# Shaping a nanobody against a Lysinibacillus tetratricopeptide repeat protein

A leucine sits between two glutamates near the start of a helix, a greasy side chain in acidic company. It marks our site on the target, a tetratricopeptide repeat protein from Lysinibacillus.

Target sequence: MKNKAIDTMISGLKEPLTDLEKSSAFIYIGQLYVDLKEYNKASEYFHKGLKIVEHQEFYFSPNFSKIIKIFIKNEELEKATYWLENFKRRIPFDKKFSKTR

Starting nanobody: QVQLQESGGGLVQAGGSLRLSCAASGRASSIAVVGWFRQAPGKEREFVATIVWSLGLTYYTDSVKGRFTISRDNAKNTVYLQMNSLKPDDTAVYYCAAAVVVRNKVSRPDRYDYWGQGTQVTVSS

All structures and binding outcomes here are computational estimates, and none has been measured. Numbering runs sequentially along each chain, without an antibody scheme.

That leucine is target Leu77, initially met by binder Val52, Val102 and Val106. The binder's CDR2 loop also lays Leu55 and Leu57 along the helix, while CDR3 makes hydrogen bonds around target Glu75 to Glu78. Each step mutates the parent sequence, meaning the best design so far.

## Step 1: Val102Leu/Asn104Arg/Ser107Arg

Where does this triple variant land relative to the parent sequence?

Prediction: Below it.

In the parent's CDR3, Val102 rests against target Leu77 and Glu78, Asn104 hydrogen-bonds to their backbone, and Ser107 bonds to target Glu75. The variant cannot be placed reliably. Its larger side chains may crowd the loop, but we cannot blame any one mutation.

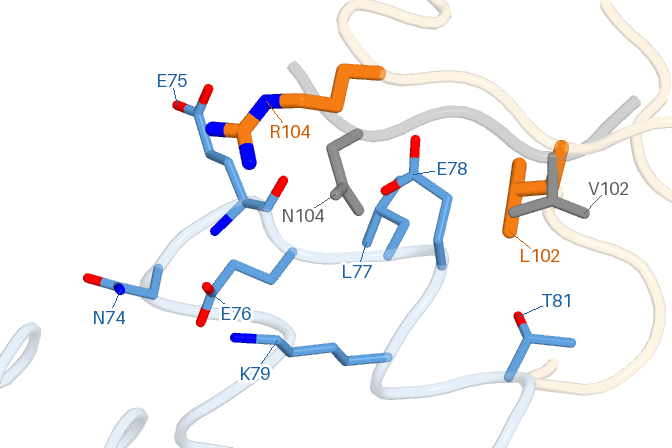
Asn104Arg and Val102Leu near target Asn74 to Lys79 and Thr81, with old side chains gray, new ones orange and target residues blue. In every panel, a dashed line is a polar contact in that particular model; only those that persist from model to model count as bonds in the text.

## Step 2: Ser54Tyr

Can you tell me whether Ser54Tyr improves or worsens binding?

Prediction: It worsens it.

Ser54 in CDR2 only grazes target Glu85. A bulky ring may fit poorly there, though the variant has no dependable pose to show why.

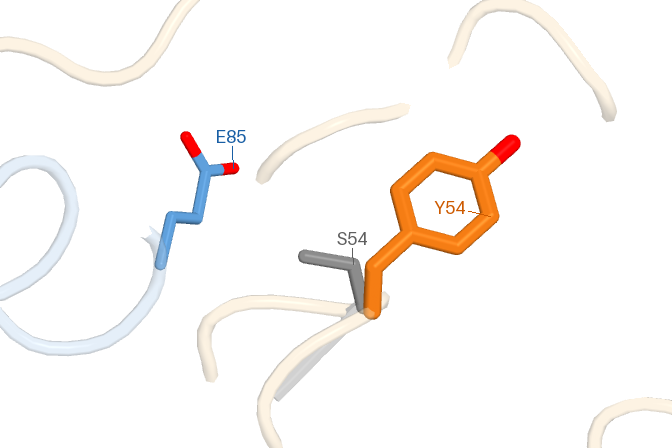
Ser54Tyr beside target Glu85.

## Step 3: Tyr59Arg

Does Tyr59Arg reduce binding?

Prediction: No, it increases it.

Tyr59 in CDR2 leans on target Ile72 and Glu75, hydrogen-bonding to the latter. Arginine touches both, forms a salt bridge with Glu75 and bonds to the Ile72 backbone, so its charge and reach plausibly help. Binder Val102 also gains contact with target Thr81, and binder Asn104 with target Glu78. We carry Arg59 forward.

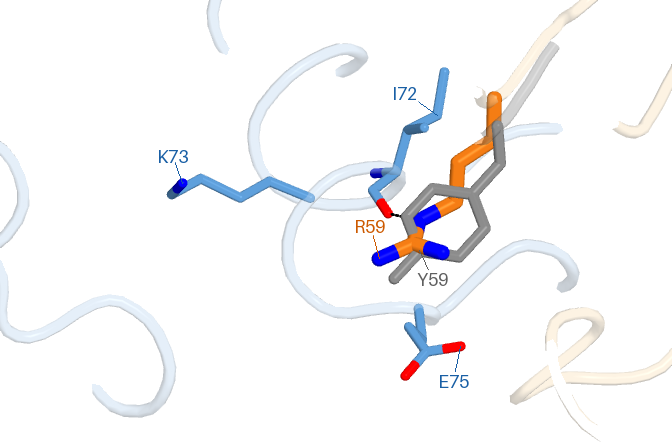
Tyr59Arg with target Ile72, Lys73 and Glu75.

## Step 4: Asn104Met

How would binding shift if the binder took on Asn104Met?

Prediction: It would likely weaken sharply.

Asn104 bonds to the backbone of target Leu77 and Glu78, in a first helical turn, where backbone NH groups typically need partners. Methionine has no side-chain amide to offer them, which may explain why no convincing pose emerges.

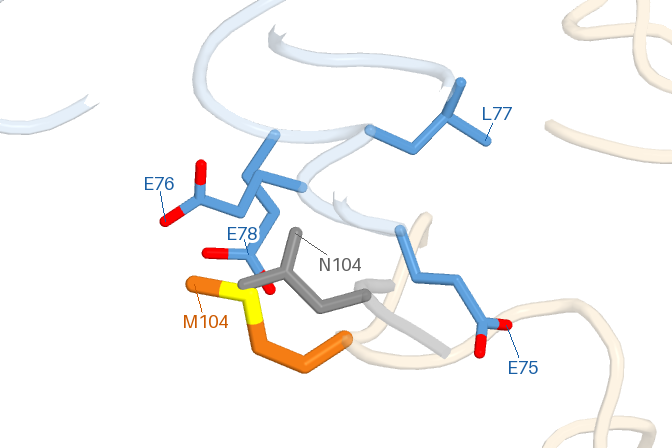
Asn104Met laid onto the earlier pose, beside target Glu75 to Glu78.

## Step 5: Val100Glu

Where does Val100Glu land relative to the parent sequence?

Prediction: Below it.

Neither side chain at this CDR3 position touches the target consistently. Binder Val102 loses its contact with target Thr81, suggesting an indirect effect on loop shape.

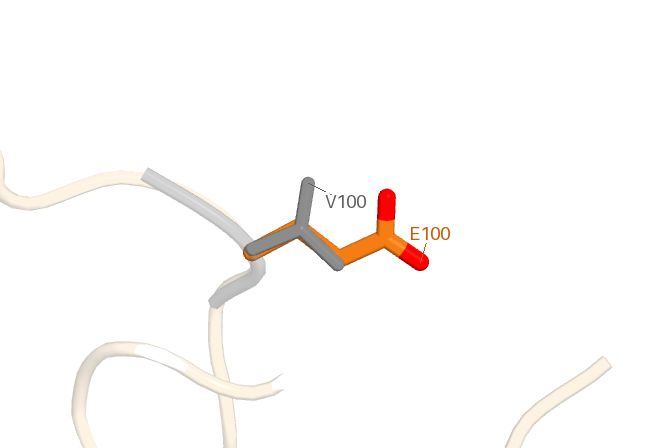
Val100Glu, with no target residue close enough to draw.

## Step 6: Arg103Tyr

Does Arg103Tyr improve or worsen binding?

Prediction: It worsens it greatly.

Arg103 in CDR3 merely brushes target Leu77 and Glu78, yet the variant finds no reliable placement. Such light contacts explain little; perhaps positive charge matters near this acidic surface.

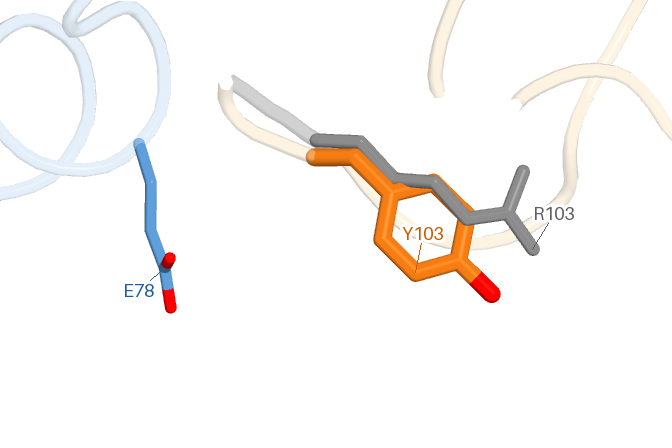
Arg103Tyr beside target Glu78.

## Step 7: Val102Tyr

Does Val102Tyr reduce binding?

Prediction: Yes, by a lot.

Binder Val102 nestles against target Leu77, Glu78 and Thr81. With tyrosine the pose becomes uncertain, possibly because the ring needs more room than this spot allows.

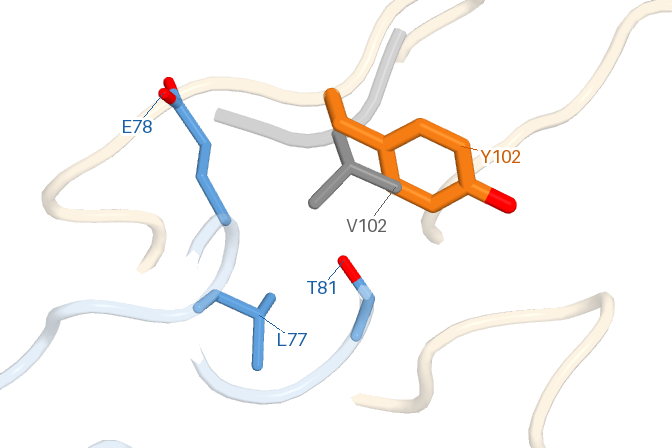
Val102Tyr overlaid on the earlier pose, with target Leu77, Glu78 and Thr81.

## Step 8: Val106Pro

How would binding shift with Val106Pro?

Prediction: It would probably strengthen greatly.

Val106 in CDR3 touches target Leu77, whereas proline touches Glu75 as well. Binder Arg59 also gains a hydrogen bond to the backbone of target Lys73. Proline restricts backbone rotation and may hold the loop in a suitable shape. Pro106 joins Arg59 in the parent sequence.

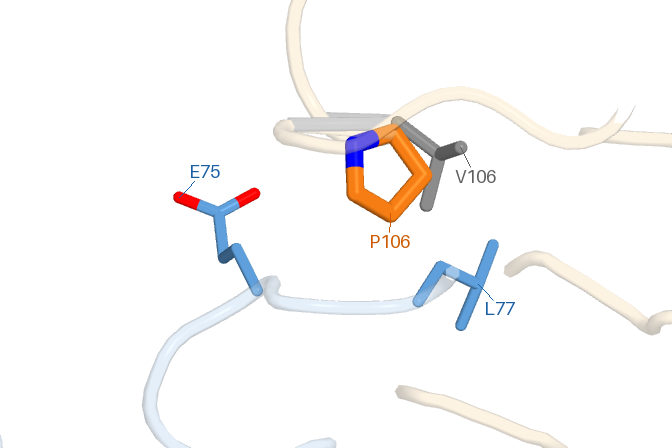
Val106Pro with target Glu75 and Leu77.

## Step 9: Asn104Arg

Where does Asn104Arg land relative to this parent sequence?

Prediction: Far below it.

The binder's backbone still bonds to target Glu78, but the packing against Glu76 and Glu78 disappears, along with the bonds to the target's backbone. Opposite charge apparently cannot replace a short, well-placed amide.

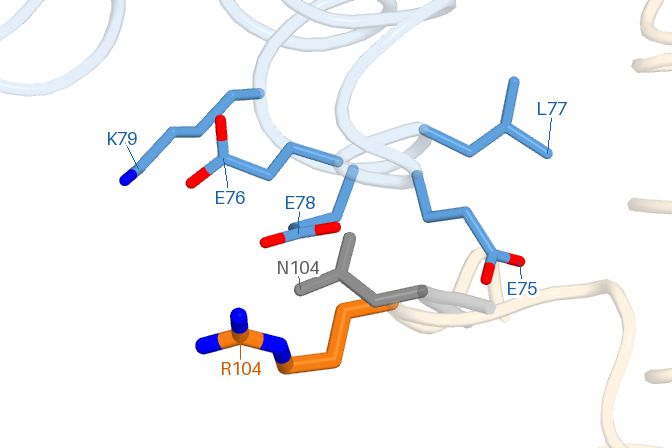
Asn104Arg beside target Glu75 to Lys79.

## Step 10: Trp53Leu

Can you tell whether Trp53Leu improves or worsens binding?

Prediction: Neither; it looks neutral.

Neither residue at this CDR2 position keeps a lasting contact with the target, which fits the result. The parent sequence stays as it is.

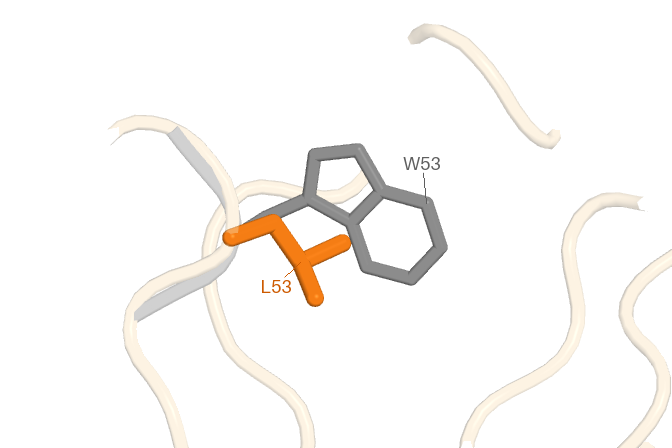
Trp53Leu, with no target residue near enough to show.

## Step 11: Val52Gln/Trp53Leu/Arg59Tyr

Does this CDR2 combination reduce binding?

Prediction: No, it increases it.

Gln52 touches target Leu77 as valine does, and Leu53 stays off the interface. Tyr59 packs against target Ile72 and Glu75 but gives up arginine's salt bridge and backbone bonds. Binder Leu57 and Lys105 gain packing against target Leu77 and Glu75, respectively, while binder Leu55 and Val102 lose target Lys88 and Thr81.

The loops may settle better overall, but these exchanges do not clearly explain the gain, and no single mutation earns the credit. We carry all three forward.

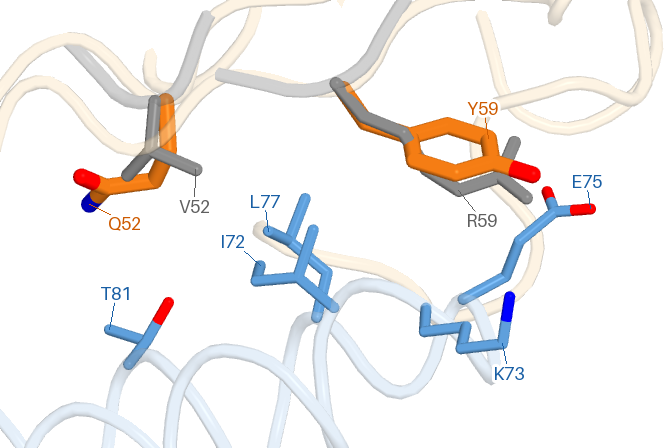
Arg59Tyr and Val52Gln with target Ile72, Lys73, Glu75, Leu77 and Thr81.

## Step 12: Lys105Arg

How would binding shift with Lys105Arg?

Prediction: It would probably not shift.

This CDR3 position bonds to target Glu75 backbone to backbone, which either residue can do. Its packing against Glu75 goes, while binder Tyr59 gains a hydrogen bond there, perhaps balancing the loss. We keep Lys105.

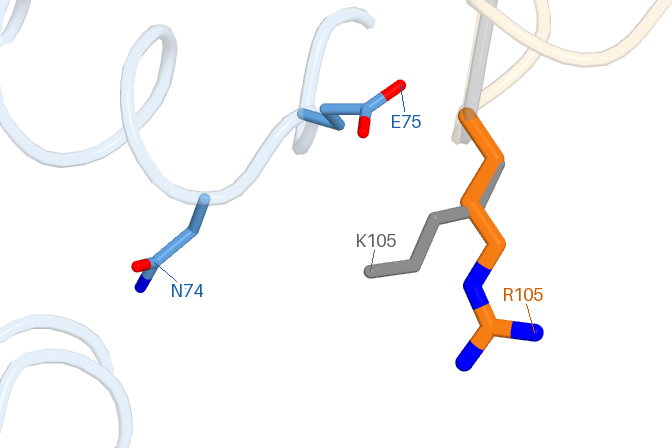
Lys105Arg with target Asn74 and Glu75.

## Step 13: Leu55Asn

Where does Leu55Asn land relative to the parent sequence?

Prediction: Far below it.

Binder Leu55 covers target Thr81, Leu84 and Glu85 on one helical face. Small, polar asparagine probably covers this surface poorly, and the variant has no trustworthy pose.

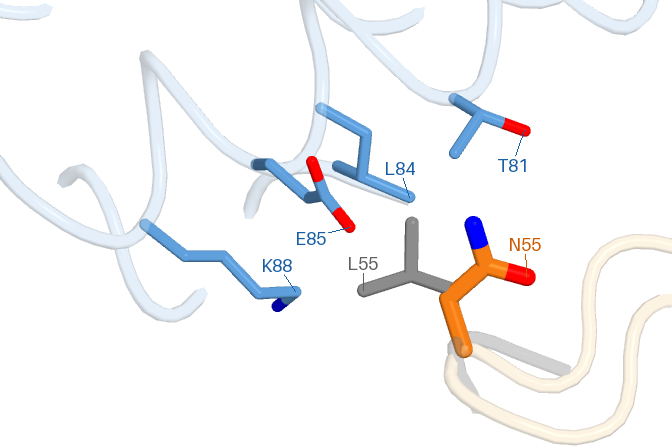
Leu55Asn laid onto the earlier pose, with target Thr81, Leu84, Glu85 and Lys88.

## Step 14: Gln52Val/Val100Glu/Pro106Phe

Does this trio improve or worsen binding?

Prediction: It worsens it greatly.

Binder Val52 still meets target Leu77, and Glu100 makes no stable contact. Phe106 keeps proline's partners and adds a backbone hydrogen bond to target Glu75. However, binder Leu57 loses target Leu77, and binder Tyr59 and Lys105 stop packing against Glu75. Losing proline's rigidity may contribute, but this step cannot separate the mutations.

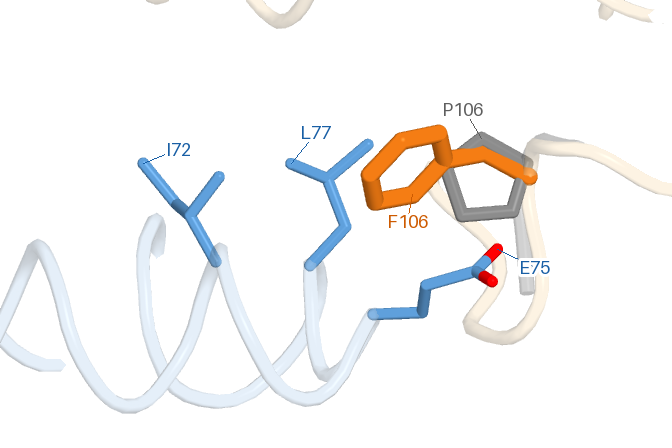
Pro106Phe with target Ile72, Glu75 and Leu77.

## Step 15: Leu55Ile/Arg103Tyr/Ser107Asn

Does this combination reduce binding?

Prediction: Yes, severely.

It alters binder Leu55 on the helix, Arg103 at the rim and Ser107, which bonds to target Glu75. No reliable pose results. Arg103Tyr fares badly alone in step 6, so we cannot judge the other two.

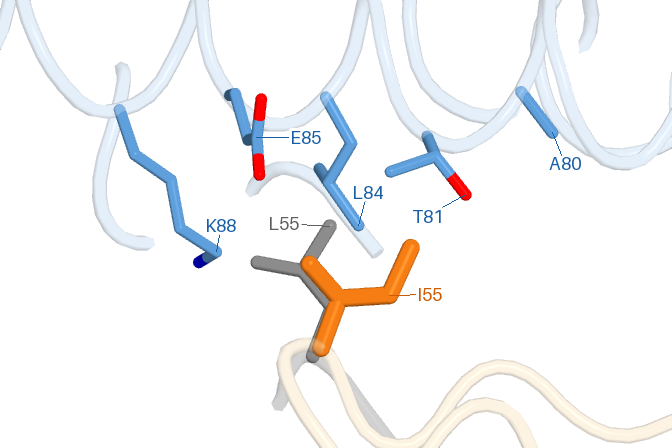
Leu55Ile overlaid on the earlier pose, with target Ala80, Thr81, Leu84, Glu85 and Lys88.

## Step 16: Pro106Val

How would binding shift with Pro106Val?

Prediction: It would likely weaken sharply.

Valine keeps target Leu77 but loses Glu75. Binder Lys105 also stops packing there, and Asn104 loses its backbone bond to target Glu78. New bonds from binder Tyr59 to Glu75 and from Asn104 to the target's Lys79 backbone apparently do not compensate. As in step 8, proline seems to organize the loop.

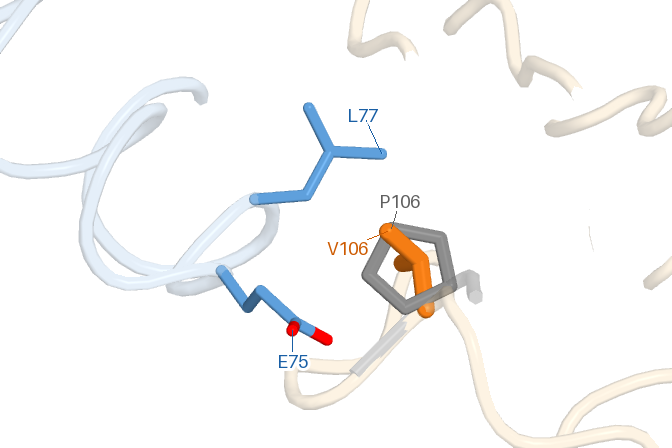
Pro106Val with target Glu75 and Leu77.

## The resulting design: Val52Gln/Trp53Leu/Val106Pro

The overall best comes from step 11 and is predicted to bind far better than the start, with a confidently modelled interface.

Final sequence: QVQLQESGGGLVQAGGSLRLSCAASGRASSIAVVGWFRQAPGKEREFVATIQLSLGLTYYTDSVKGRFTISRDNAKNTVYLQMNSLKPDDTAVYYCAAAVVVRNKPSRPDRYDYWGQGTQVTVSS

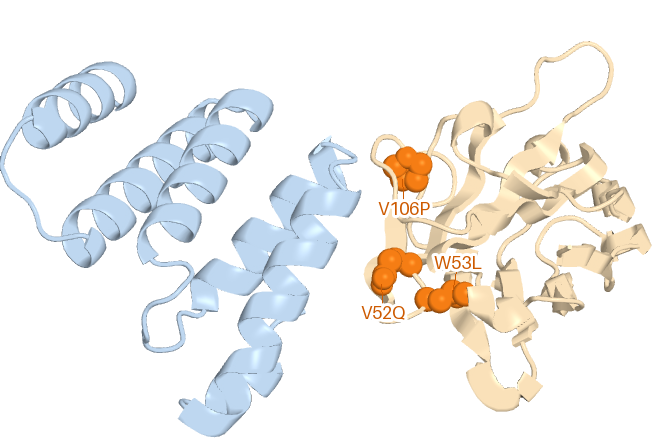
The final complex, target pale blue and binder pale orange, with side chains that differ from the start as orange spheres.

So what does this target want? The predictions favor surrounding its Leu77 with binder Val33, Gln52, Leu57, a compact Val102 and Pro106, while nonpolar Leu55 and Leu57 cover the helix around target Leu84. They favor a short amide at binder 104 for the target's backbone, proline at 106, and retaining the hydrogen bonds from Ser107 and the Lys105 backbone to target Glu75. Binder 59 needs to reach target Ile72 and Glu75: arginine is preferred in the starting background, while the best design pairs tyrosine with Gln52 and Leu53.

The predictions argue against tyrosine at binder 54, 102 or 103, asparagine at 55, glutamate at 100, long side chains at 104, and giving up Pro106.